Student: The target is a eukaryotic acylphosphatase, and the surface in question spans a glycine-containing loop, the helix after it and some neighboring residues.

The target sequence is MLDWSFWLLSVMSMLRACEFEVFGRVQGVFFRKYASNYAKELGVVGWVKNTDRGTVCGAVEGKEEAVDLFKKWLSTTGSPKSRIDRCLFKSEKPIANTSFTDFSIRR

The starting minibinder is DSEAEEEALLERIMIKIDDEAEDTDDPVEIRRIVMKHARELRASDKAAEFLLDYNFDLGAELRALAAAASGGGRRRQQ

Predicted structure:
Amino acid sequence: MLDWSFWLLSVMSMLRACEFEVFGRVQGVFFRKYASNYAKELGVVGWVKNTDRGTVCGAVEGKEEAVDLFKKWLSTTGSPKSRIDRCLFKSEKPIANTSFTDFSIRR
Amino acid sequence: DSEAEEEALLERIMIKIDDEAEDTDDPVEIRRIVMKHARELRASDKAAEFLLDYNFDLGAELRALAAAASGGGRRRQQ
């Protein structure tokens, strides 16, 4: 009885995943370094990289509230010299376990 | 036209700095990387201003570096 309720509460209240792409002046402004530092502060995991399109993309996983804060930073704040024109989030879903062990900058 | 060319040069150099600094949090190493590439800008006032903003933008690591560098009582970025 409590086992399925505990499982459900664990999934609902614990972990979420999403992918993102940020458009604007987001390369050459330490966007990835600021994102990585904030991700570590929040305790979320995933990765971030520069694209050939001039955007920044990645994936983030963690507790729902921490992921929500990270998404808000990506869409409203960014690094101090950045200008965020728009931010797309996709593949948003609850997860039972994270797929990453840290937050890394990729090439 | 001249300003646009200078801004494009700054952007290209900042991308190199951003890429080289991605794997380190050591403020001494970050400053070394910044100084290495900033020489291409021929020490323009715009480059100095831009690099100062990056020191603030890199958070506690650069703040600690800036604090150490200010022991002389005058603020200099390069």

What does this surface offer?

Tutor: Nonpolar patches at the target's Val29, Phe30, Tyr34, Pro80 and Ile105, and positive charge at Arg32, Lys33, Lys81 and Arg107. The starting binder has no reliable pose there. All structures and outcomes here are predicted by a model, and real binding may differ.

Student: What do the binder substitutions Asp18Met and Glu22Ile in helix 1, with Asp57Ser in helix 3, do?

Tutor: Computed binding goes down. Losing acidic groups may be unhelpful against a basic surface, but there is no trustworthy pose to show it.

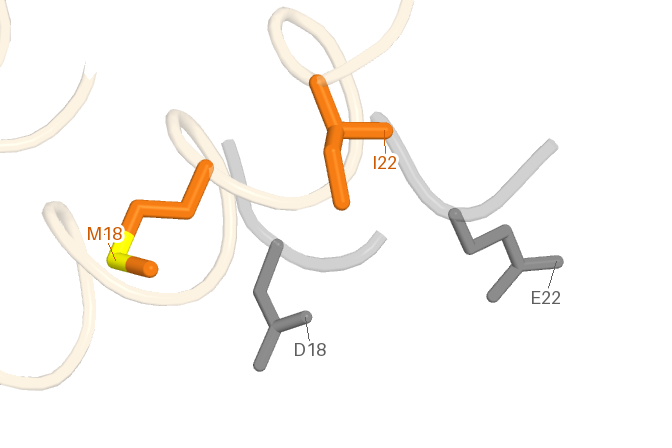
Asp18Met and Glu22Ile, with the parent overlaid on the variant's pose, in the scheme of old side chains gray, new ones orange and target residues blue, though none is near enough to draw. Each close-up shows one of several predicted models, with close polar atoms joined by dashes; the text follows the consensus of the predictions, so the two can differ.

Student: And Asp18Asn with Leu58Phe, in helix 3?

Tutor: A predicted loss. One removes a charge and the other adds bulk, and the placement stays uncertain.

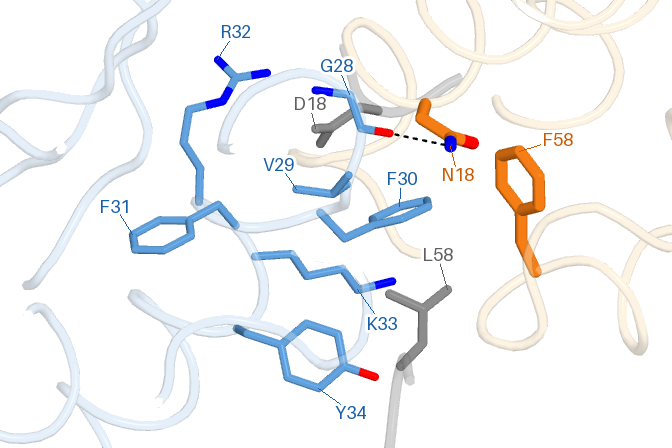
Asp18Asn and Leu58Phe beside target residues Gly28 to Tyr34.

Student: How about Met14Ile and Asp19Asn in helix 1, plus Asp23Asn in the following loop?

Tutor: The calculation disfavors them. Acids again become neutral, and no dependable contacts explain the result.

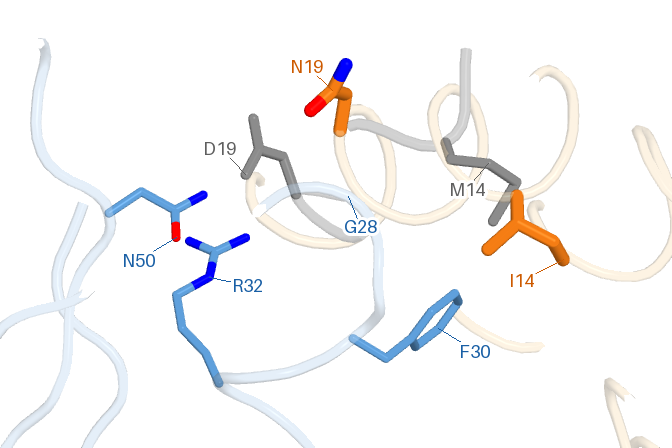
Asp19Asn and Met14Ile near the target's Gly28, Phe30, Arg32 and Asn50.

Student: Asp18Ser, Glu22Tyr and Asp57Tyr?

Tutor: This variant is predicted to bind worse. Trading these carboxylates for a small hydroxyl and aromatic rings leaves the pose unresolved.

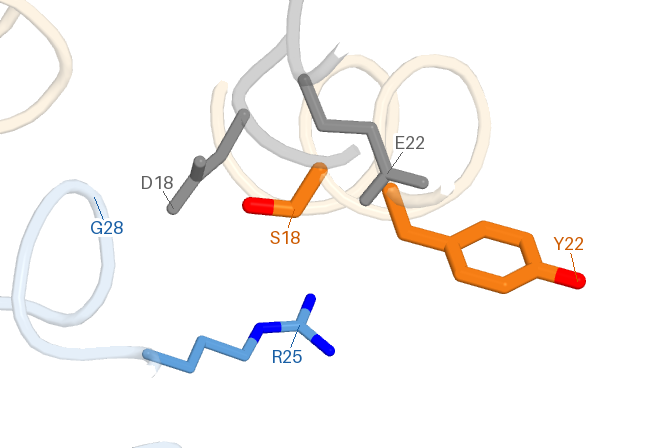
Asp18Ser and Glu22Tyr near the target's Arg25 and Gly28, with the parent overlaid on the variant's pose.

Student: What about Ala21Glu in helix 1, with Leu58Phe?

Tutor: Computed binding falls. Both side chains grow, and the extra negative charge brings no settled pose.

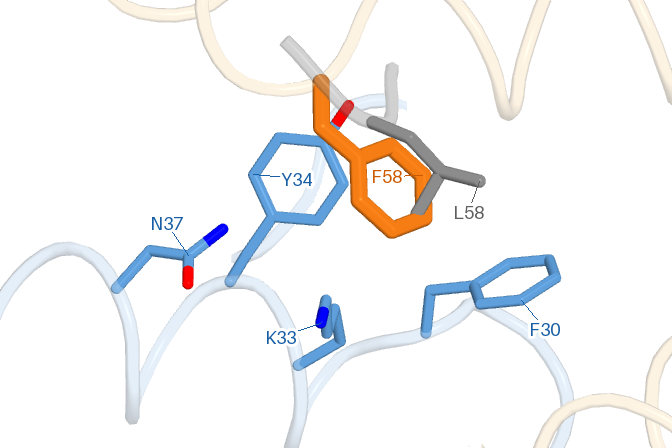
Leu58Phe with the target's Phe30, Lys33, Tyr34 and Asn37.

Student: Ile15Tyr and Ala21Lys in helix 1, with Asp25Ser in the loop?

Tutor: Another predicted loss. The binder becomes more positive, which might suit this surface poorly, but its position remains unclear.

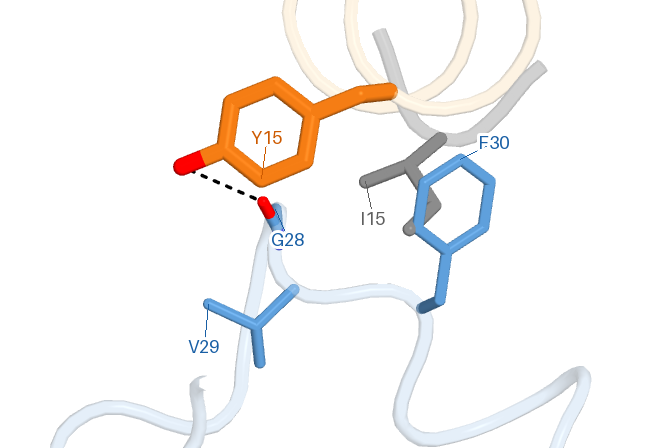
Ile15Tyr near the target's Gly28, Val29 and Phe30, with the parent overlaid on the variant's pose.

Student: Asp25Asn, with Tyr54His in helix 3?

Tutor: Computed binding is about unchanged. Neither the neutral amide nor the smaller polar ring gives a reliable pose, so the starting design remains the parent.

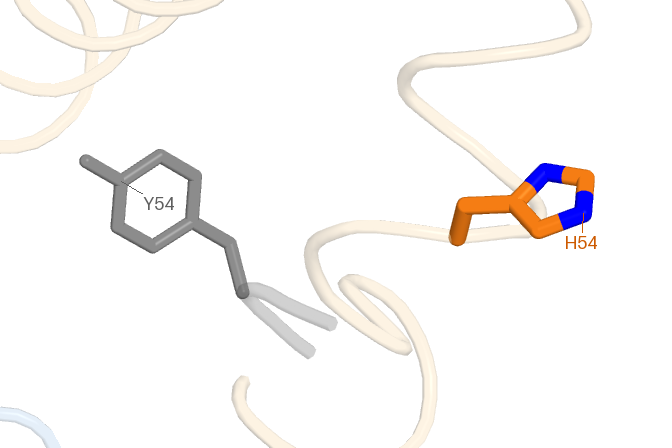
Tyr54His, with the parent overlaid on the variant's pose and no target residue within drawing range.

Student: Glu22Val and Tyr54Phe?

Tutor: The modelled interface improves, and this becomes the parent. A defined pose appears, with binder Val22 against the target's Arg32 and Ile105. Binder Phe54 nestles among Val29, Phe30, Tyr34, Pro80 and Lys81, and has a backbone-mediated hydrogen bond with Tyr34. Shedding polar groups plausibly suits these largely greasy spots, though the substitutions cannot be credited separately.

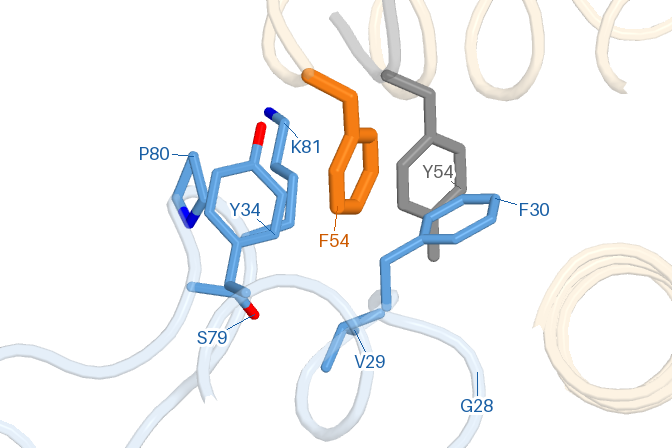
Tyr54Phe among the target's Val29, Phe30, Tyr34, Pro80 and Lys81.

Student: What happens with Met14Tyr, Ala21Trp and, in helix 3, Asn55Ile?

Tutor: A large predicted loss. In the parent, Met14 rests on the target's Gly28 and Phe30, Ala21 has a backbone hydrogen bond with Lys33, and Asn55 grazes Tyr34. The variant has no reliable pose, perhaps because the new rings crowd a close approach.

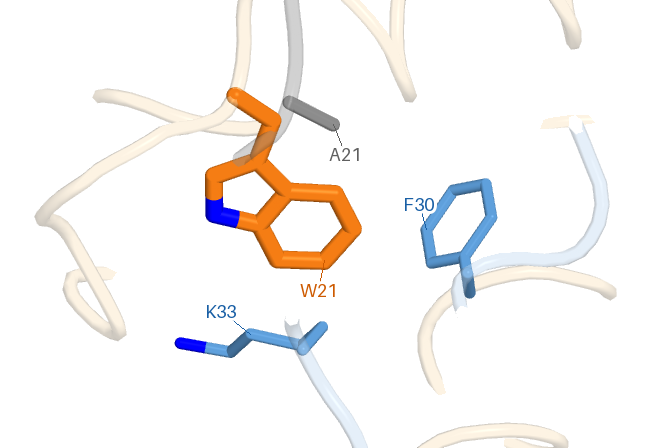
Ala21Trp beside the target's Phe30 and Lys33.

Student: Ala21Val and Asp25Met, with Asp53Trp in helix 3?

Tutor: Computed binding goes down, and the pose again becomes uncertain. Binder Asp25 and Asp53 form salt bridges with the target's Lys33 and Lys81 in the parent, which nonpolar replacements cannot do. Valine also adds bulk where Ala21 meets Lys33.

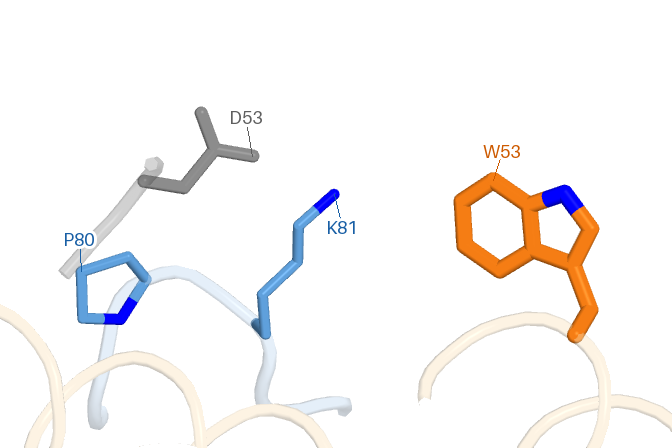
Asp53Trp near the target's Pro80 and Lys81, with the variant overlaid on the parent's pose.

Student: Asp18Glu, Asp23Lys and Phe54Leu?

Tutor: The modelled interface deteriorates. Binder Asp18 hydrogen-bonds to the target's backbone at Gly28, Val29 and Phe30 and pairs with Arg32. The longer glutamate keeps that salt bridge but trades the Val29 bond for Phe31 and Asn50. Lys23 puts like charge beside Arg107, where Asp23 made a salt bridge, and Leu54 stops packing against Val29, Tyr34 and Pro80. Backbone bonds from binder Asp19 to Arg107 and Ala21 to Lys33 also vanish. Repulsion and thinner packing are both plausible causes.

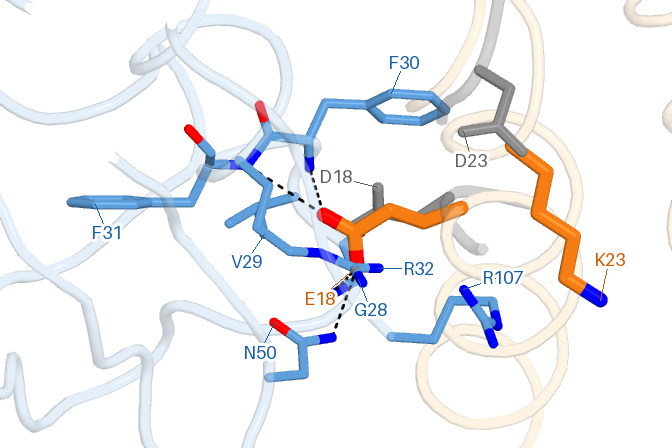
Asp18Glu and Asp23Lys with the target's Gly28 to Arg32, Asn50 and Arg107.

Student: Met14Lys, with Leu41Tyr in helix 2?

Tutor: A large predicted gain, making this the parent. Lys14 keeps methionine's contact with the target's Gly28 but leaves Phe30, while position 41 has no consistent target contact before or after. The binder shifts: its Leu58 gains packing on Val29 and Phe30 and a backbone hydrogen bond with Tyr34, while its Val22 leaves Arg32 and its Phe50 leaves Val29 and Lys81. The new seating may be the benefit, but the substituted residues' own contacts don't explain it.

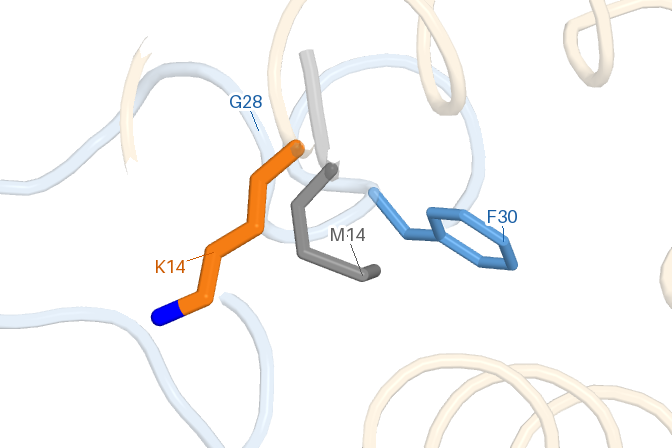
Met14Lys beside the target's Gly28 and Phe30.

Student: Lys14Arg and Ala21Gly?

Tutor: This is predicted to bind far worse. The parent's contacts from Lys14 to the target's Gly28 and from Ala21 to Lys33 give way to an uncertain pose. Glycine may loosen the helix end, or arginine's broader tip may fit badly.

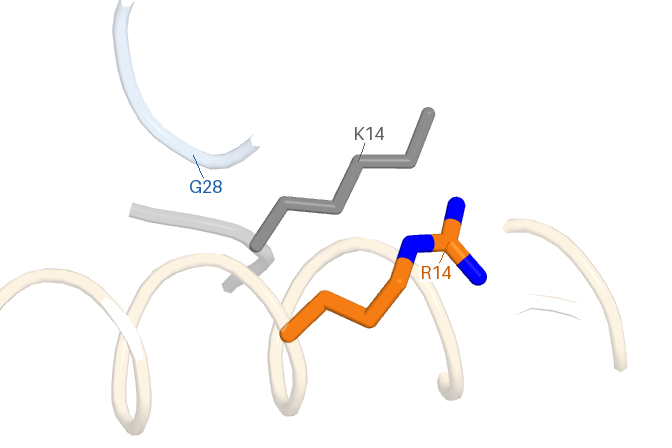
Lys14Arg next to the target's Gly28.

Student: Asp23Val, with Gly59Pro in helix 3?

Tutor: The calculation strongly disfavors it. Val23 only brushes the target's Arg107, so the salt bridge is gone. Gly59 grazed Phe30, whereas Pro59 leans on Tyr34. Binder Ile30 gains contact with target Phe30, but binder Leu58 comes away from Val29, Pro80 and Lys81. Proline lacks the amide hydrogen a helix needs, so it may distort this stretch.

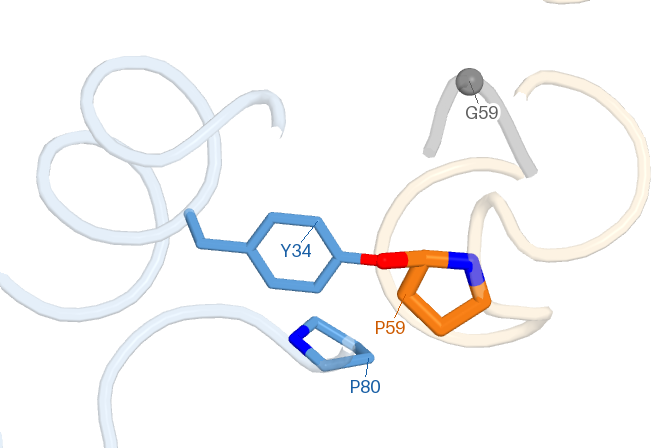
Gly59Pro near the target's Tyr34 and Pro80, with the parent overlaid on the variant's pose.

Student: Val22Ala, with Asn55Phe and Ala66Lys in helix 3?

Tutor: Computed binding goes up, and these carry forward. Ala22 still reaches the target's Ile105. Phe55 lies against Gly28 and Phe30, where asparagine only skimmed Phe30, and the longer Lys66 turns a glancing contact with Asn37 into packing. Binder Ala21 and Ile30 also settle on target Phe30. Fuller burial of that ring may help, though no substitution is isolated.

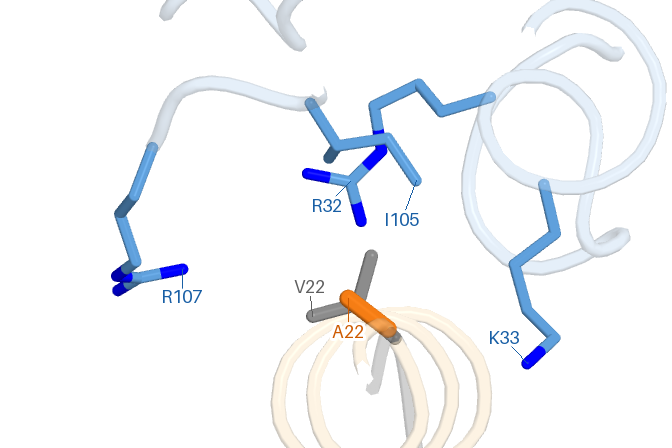
Val22Ala with the target's Arg32, Lys33, Ile105 and Arg107.

Student: Glu11His in helix 1 and Glu61Lys in helix 3?

Tutor: The predicted interface is about as good, so the parent stays. His11 just reaches the target's Gln27, where glutamate had no lasting contact. Lys61 rests on Pro80 as Glu61 did, suggesting that charge matters little there. Binder Asp57 gains a salt bridge with Lys81, while binder Ile30 leaves target Phe30.

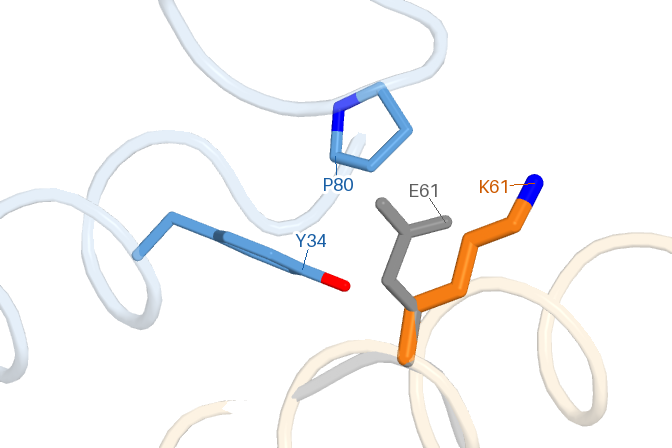
Glu61Lys near the target's Tyr34 and Pro80.

Student: Which design comes out best?

Tutor: The one carrying Met14Lys, Glu22Ala, Leu41Tyr, Tyr54Phe, Asn55Phe and Ala66Lys. It has a confident modelled interface and is predicted to bind far better than the start.

Its sequence is DSEAEEEALLERIKIKIDDEAADTDDPVEIRRIVMKHAREYRASDKAAEFLLDFFFDLGAELRALKAAASGGGRRRQQ

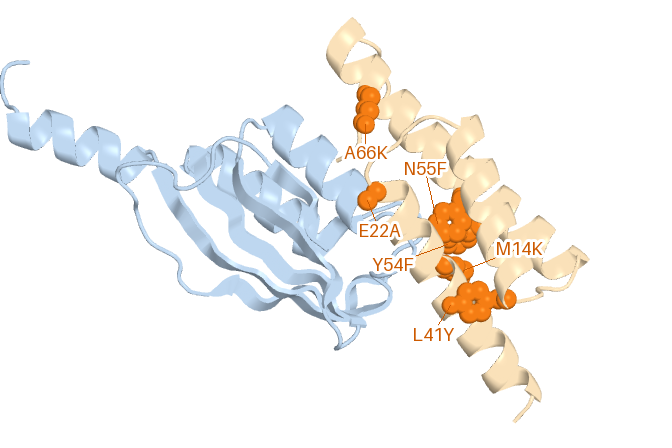
The final complex, with the target pale blue, the binder pale orange and side chains that differ from the start as orange spheres.

Student: So what does this target want?

Tutor: The predictions favor nonpolar cover over its Val29, Phe30, Tyr34 and Pro80, supplied by binder Phe54, Phe55, Leu58, Leu62 and Leu65, with Ile30 joining from helix 2. They also favor acids facing the basic residues: binder Asp18 against the loop backbone and Arg32, Asp19 by Arg32, and Asp25 by Lys33. Small side chains suit binder positions 21 and 22, near Phe30 and Ile105, while lysines at 14 and 66 lie against Gly28 and Asn37.

Disfavored variants replace Asp18 or Ala21, remove the acid at 23, enlarge Leu58 or put proline into helix 3. Since the substitutions all come in groups, these are patterns across variants, and each residue's share remains an inference.